Q: What is the target, and what binder does the work start from?

A: The target is a nitroreductase family deazaflavin-dependent oxidoreductase from an Actinomycetes bacterium, possibly one domain of the full protein. The binder is a nanobody of 118 residues, and both chains are numbered sequentially. Every structure and binding effect described here is computed; nothing has been measured.

Target sequence: MTADGTRRYIRPGSLVTRVGNPLMKMLGFAPTLAVRGRKSGAWRTTPVMPLKMGKVTYLVSPRGETDWVRNLRAAGEGELRRFTRPRAFRAAEVPPADRTRFVDAYKRRWARAGPIKQQFDKLPDPTDHPVFQLTFR

Starting design: QVQLVESGGGLVQPGGSLRLSCVASGFDDGPYISNWFRQAPGKEREFVAGVLSGFDYTYYADSVKGRFTVSRDDAKNTVYLQMNSLKPEDTGVYYCKRSYKGRGRTLWGQGTQVTVSS

Q: How does the starting design sit on the target?

A: In the predicted complex, CDR1 lies along the target's R44 to P47 strand. Binder D28 forms a salt bridge with target R44 and hydrogen bonds with T45, G30 adds a backbone hydrogen bond to T45, and P31 rests against T32, T46 and P47. Binder I33, L52, F55, Y57 and Y59 cover a largely hydrophobic surface that includes target L23, M24, M26, L27, P47, M49, P115 and I116. Binder D56 and D74 both pair with target R63, although binder R72 brings a like charge close to it. In CDR3, K101 lies against L27 and G28 and hydrogen-bonds to the backbone of A30. This design is the first reference.

## Trial 1: L52Y/D56E

Q: Would L52Y/D56E be a gain or a loss for binding to the target?

A: A loss, and a large one by prediction. The reference is unchanged. In CDR2, L52 rests on target M26 and L27, while D56 forms a salt bridge with R63. With both replacements, the model finds no placement it can trust, so the new contacts cannot be read. Tyrosine is bulkier and more polar than leucine, which may suit M26 and L27 poorly, but the pair does not show which replacement does the harm.

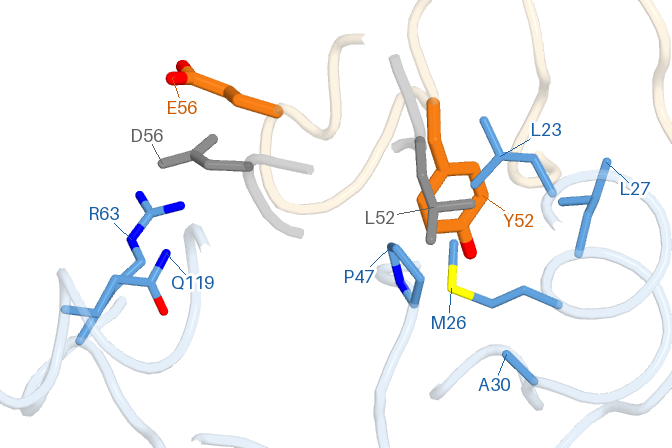
Close-up of L52Y/D56E near target L23, M26, L27, A30, P47, R63 and Q119, with the old side chains gray, the new ones orange and the target's residues blue. These views use one predicted model apiece and draw its polar contacts as dashes; the text counts only contacts that most of the models share.

## Trial 2: S53I/K101S

Q: Is S53I/K101S likely to strengthen binding?

A: No, it probably weakens it. The reference carries on. In CDR2, S53 only grazes target P47, and I53 makes fuller contact there. In CDR3, S101 keeps the hydrogen bond to the backbone of A30 and adds one to T32, but loses K101's packing against L27 and G28. The binder also shifts: D29 gains a salt bridge with R81 and Y32 now meets L27 and G28, while D28 loses its hydrogen bonds to T45 and P31 leaves T32. The lost CDR1 polar contacts may outweigh the gains, though the two replacements cannot be separated here.

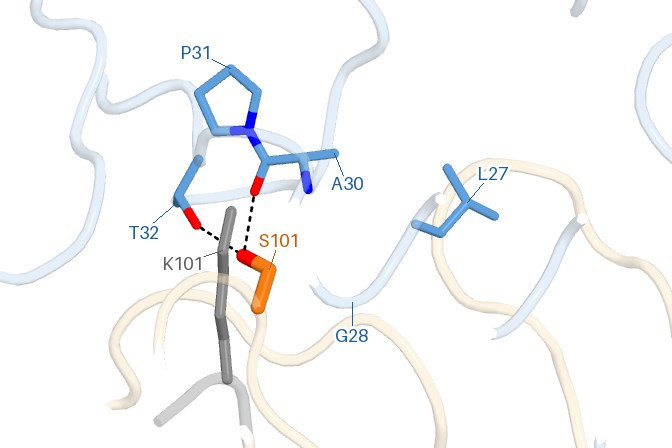
Close-up of K101S near target L27, G28, A30, P31 and T32.

## Trial 3: G50R

Q: Imagine a version of this binder that differs from the reference only by G50R. How would its affinity for the target compare?

A: Much lower predicted affinity than the reference, which is retained. G50, in CDR2, has only a light contact with target L23. Once arginine replaces it, the prediction no longer yields a dependable arrangement. Glycine has no side chain, so a likely reason is that this spot has little room for a long one.

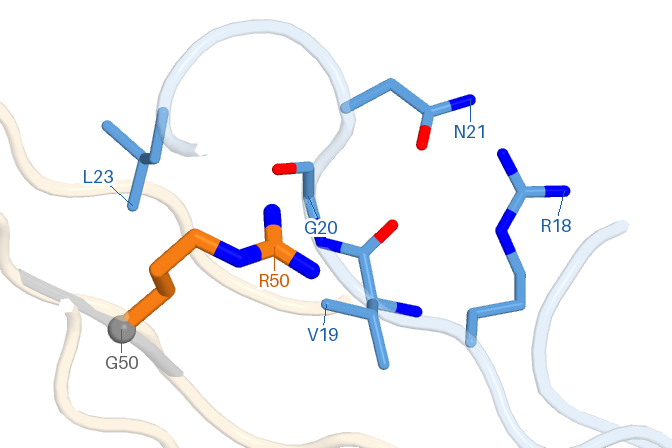
Close-up of G50R, with the variant laid onto the earlier design's pose, near target R18, V19, G20, N21 and L23.

## Trial 4: Y32L/S99M

Q: Is the Y32L/S99M variant a poorer binder of the target than the reference?

A: Yes, a far poorer binder by prediction, so the reference stays. Y32 in CDR1 lightly touches target L27, and S99 in CDR3 lightly touches M24 and L27. Both replacements are hydrophobic, as are those neighbors, yet the modelled complex loses its reliable placement. The known contacts do not explain why, and the pair does not reveal which replacement matters.

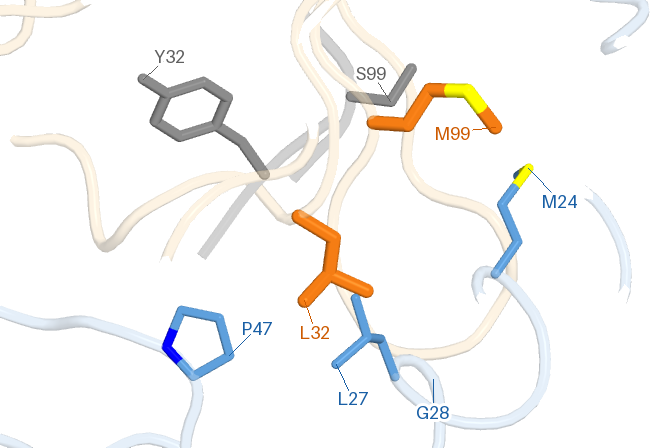
Close-up of Y32L/S99M near target M24, L27, G28 and P47.

## Trial 5: I33Y/G50I

Q: Determine whether binding rises after I33Y/G50I.

A: No, it is predicted to fall steeply, and the reference holds its place. I33, in CDR1, packs against target L23, M24 and L27, while G50 in CDR2 just meets L23. With tyrosine and isoleucine in their places, no trustworthy pose emerges. Both new side chains are larger than the old ones, so crowding is a reasonable suspicion, but blame cannot be divided between them.

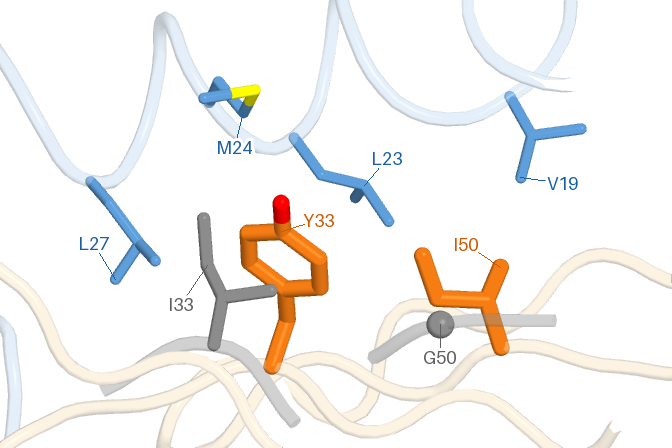
Close-up of I33Y/G50I near target V19, L23, M24 and L27.

## Trial 6: I33W/S53K

Q: Evaluate the effect of I33W/S53K on the affinity of the binder for the target.

A: Affinity is predicted to decrease sharply. The reference remains the same. I33 offers a hydrophobic side chain to target L23, M24 and L27, and S53 in CDR2 skims P47. The variant gives no pose that can be relied on, so its contacts remain unknown. Tryptophan is much larger than isoleucine and may be too big for this spot, but S53K changes at the same time.

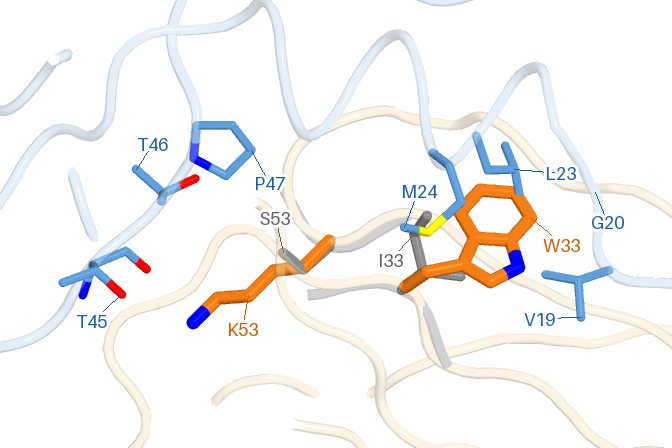
Close-up of I33W/S53K, with the variant laid onto the earlier design's pose, near target V19, G20, L23, M24, T45, T46 and P47.

## Trial 7: F55L

Q: Would F55L be a gain or a loss for binding to the target?

A: A gain, by prediction, and this variant becomes the new reference. In CDR2, F55 packs against target M26, P47, M49 and I116. L55 gives up M26 and I116, keeps P47 and M49, and adds V48. The binder shifts, bringing Y59 onto P22 but costing D28 its hydrogen bonds to T45. Leucine is smaller but still hydrophobic, which may let the loop settle better against P47, V48 and M49.

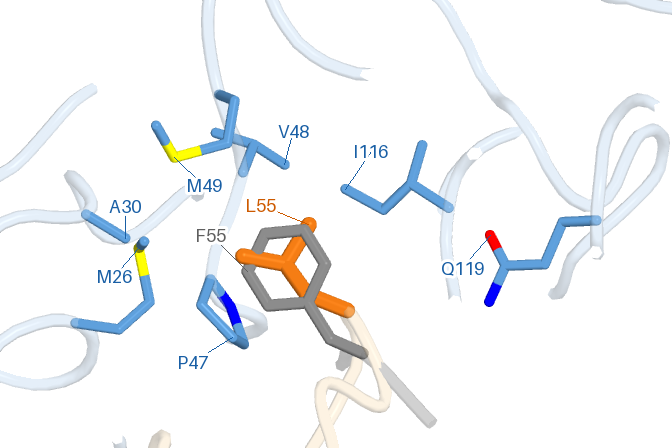
Close-up of F55L near target M26, A30, P47, V48, M49, I116 and Q119.

## Trial 8: G50I

Q: Is G50I likely to strengthen binding?

A: No, it probably weakens it, so the F55L design is still the reference. I50 packs against target L23, which G50 only brushes. The binder moves as well: framework residues F37 and F47 reach target I10 and V16, and L55 gains M26 but leaves M49, while Y59 loses P22. Extra hydrophobic contact is therefore not enough here, perhaps because the added bulk displaces a better arrangement.

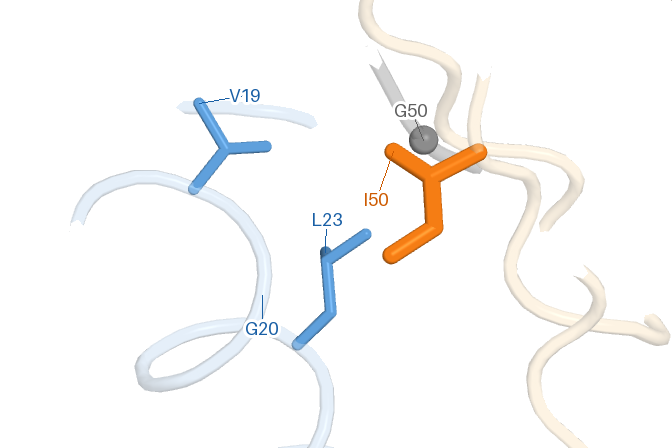
Close-up of G50I near target V19, G20 and L23.

## Trial 9: Y59F/S99E

Q: Imagine a version of this binder that differs from the reference only by Y59F/S99E. How would its affinity for the target compare?

A: Higher predicted affinity than the reference, whose place it takes. In CDR2, Y59 packs against target P22 and L23; F59 keeps both and adds G20. In CDR3, E99 touches M24 and L27 as lightly as S99 does. Elsewhere, binder F27 and D29 now pack against R44. Losing tyrosine's polar hydroxyl may suit the hydrophobic P22 and L23, but the gain belongs to the pair, not to either replacement alone.

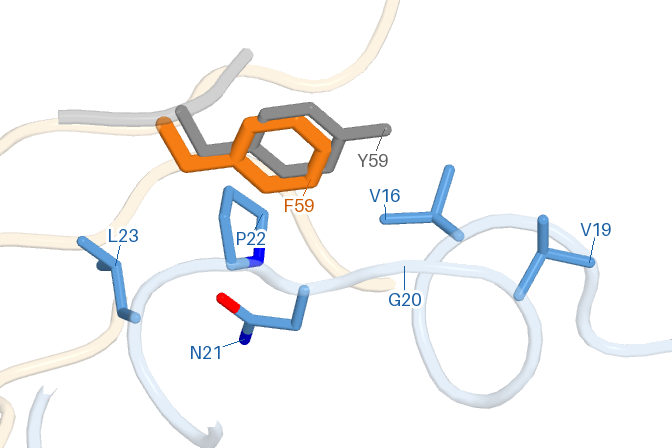
Close-up of Y59F near target V16, V19, G20, N21, P22 and L23.

## Trial 10: L55P/Y57L

Q: Is the L55P/Y57L variant a poorer binder of the target than the reference?

A: Yes, a much poorer binder by prediction, and the reference is kept. Both positions are in CDR2. P55 holds on to target P47 but loses V48 and M49, while L57 keeps M26 and I116 but loses P115. In the shifted pose, binder R45 reaches I10 and E99 packs against M24, yet F27 and D29 come away from R44, and D29 loses a hydrogen bond to the backbone of T45. Smaller side chains may cover this hydrophobic area less well, though the two effects are not separated.

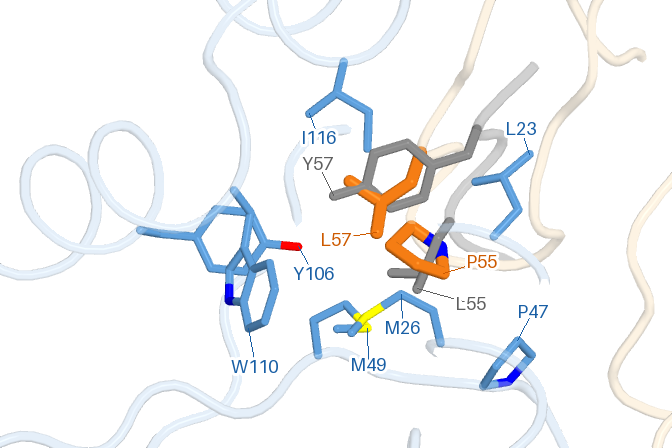
Close-up of Y57L/L55P near target L23, M26, P47, M49, Y106, W110 and I116.

## Trial 11: Y57K

Q: Determine whether binding rises after Y57K.

A: No, it is expected to fall, leaving the reference in place. Y57 packs against target M26, P115 and I116. K57 makes only glancing contact with those residues and L23, although neighboring T58 gains P115. Lysine's charge is probably a poor match for this hydrophobic patch, where an aromatic ring can spread over the surface.

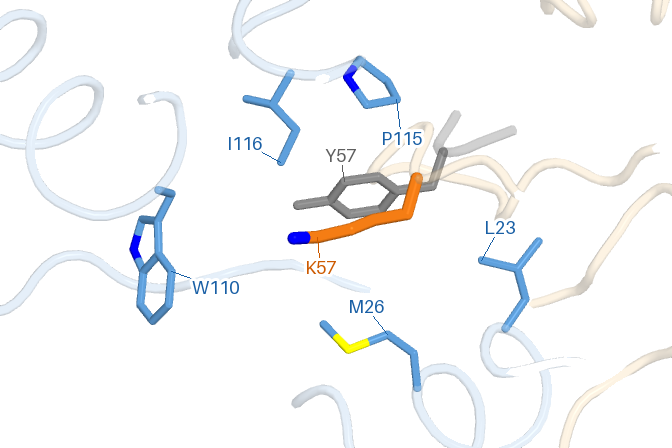
Close-up of Y57K near target L23, M26, W110, P115 and I116.

## Trial 12: G30R/S53D

Q: Evaluate the effect of G30R/S53D on the affinity of the binder for the target.

A: Affinity is predicted to decrease greatly, and the reference does not change. In CDR1, G30 makes a backbone hydrogen bond to target T45; R30 retains only a faint contact there. In CDR2, D53 lightly touches T45, T46 and P47, little more than S53 does with P47. The pose shifts, costing F27 its packing on R44, D29 a hydrogen bond to T45 and D74 its salt bridge with R63. Arginine's bulk may disturb CDR1, but the contribution of S53D is unknown.

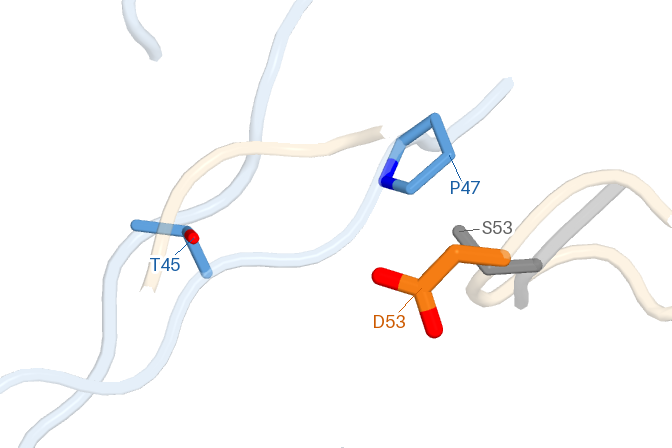
Close-up of S53D near target T45 and P47.

## Trial 13: K101S

Q: Would K101S be a gain or a loss for binding to the target?

A: A loss, and a large one by prediction, so the reference stands. In CDR3, K101 packs against target L27 and hydrogen-bonds to both T32 and the backbone of A30. S101 still meets L27 but loses both hydrogen bonds, and D29 no longer packs against R44. Serine is probably too short to do all of lysine's work here. With nothing else replaced, the predicted loss can be assigned to this position.

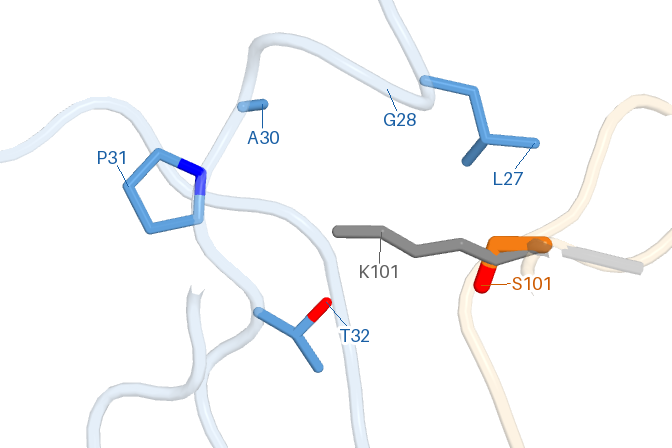
Close-up of K101S near target L27, G28, A30, P31 and T32.

## Trial 14: L52Y/E99Y

Q: Is L52Y/E99Y likely to strengthen binding?

A: No, it probably weakens it severely, and the reference is again retained. L52 packs against target M26, L27 and P47, while E99 only lightly meets M24 and L27. With two tyrosines, the model cannot place the binder with confidence. Tyrosine's size and polarity may again be awkward at position 52, but E99Y could also contribute.

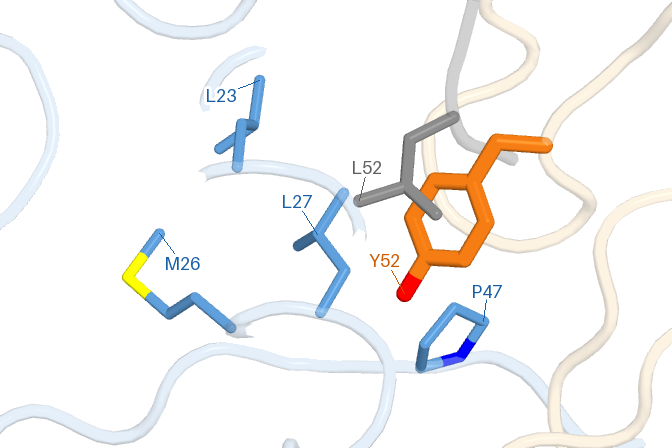
Close-up of L52Y near target L23, M26, L27 and P47.

## Trial 15: I33V/D56E

Q: Imagine a version of this binder that differs from the reference only by I33V/D56E. How would its affinity for the target compare?

A: Higher predicted affinity than the reference, so this variant replaces it. V33 keeps all three of I33's partners: target L23, M24 and L27. E56 loses D56's salt bridge with R63 and only lightly touches R63, P115 and Q119. Elsewhere, E99 now packs against M24. Valine's smaller hydrophobic side chain clearly still reaches its partners, but the contacts do not fully explain the gain, and neither replacement can claim it alone.

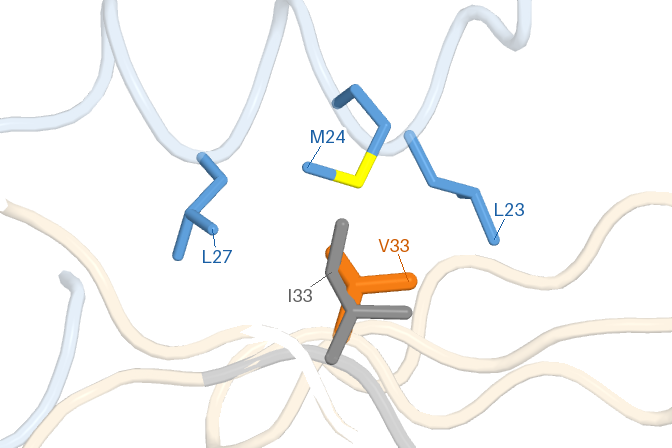
Close-up of I33V near target L23, M24 and L27.

## The final design

Q: Which design is the overall best?

A: The I33V/D56E variant, which also carries F55L, Y59F and S99E. It is predicted to bind far better than the starting design, with a confidently modelled interface.

Final design: QVQLVESGGGLVQPGGSLRLSCVASGFDDGPYVSNWFRQAPGKEREFVAGVLSGLEYTFYADSVKGRFTVSRDDAKNTVYLQMNSLKPEDTGVYYCKREYKGRGRTLWGQGTQVTVSS

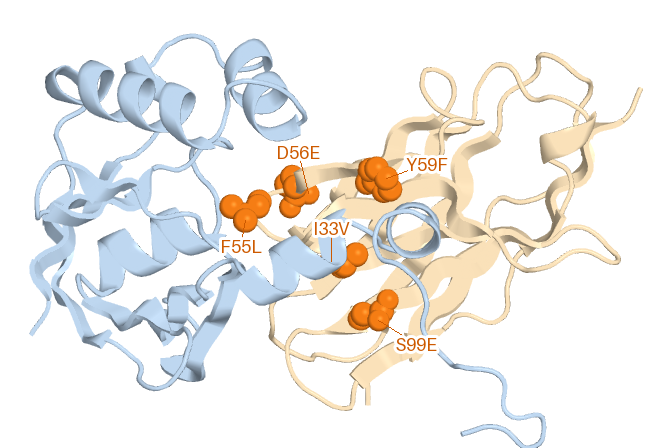
The whole final complex, with the target pale blue, the binder pale orange and the side chains that differ from the start shown as orange spheres.

## What this target wants from a binder

Q: Which positions carry the interface, and what should they hold?

A: The predictions favor a polar CDR1 edge beside a hydrophobic center. D29 pairs with target R44 and T45, and G30 adds its backbone hydrogen bond, so an acid and a glycine look well placed there. Position 33 favors a compact aliphatic side chain against L23, M24 and L27. Leucine is the best choice seen at 52 and 55, tyrosine at 57, and phenylalanine at 59, though the last was tested only alongside S99E. K101 should stay, since it combines packing on L27 with hydrogen bonds to T32 and the backbone of A30. D74 keeps a salt bridge with R63 even when E56 does not.

Q: What should a designer avoid?

A: The predictions speak most clearly against filling position 50, replacing K101 with serine, or putting lysine at 57, because each is tested alone. They also advise caution with tyrosine at 52 and large aromatics at 33, which appear only in losing pairs. Changes at 32 and 53 never help, but none is tested by itself. More contact is not always better: G50I gains packing on L23 and is still predicted to bind less well.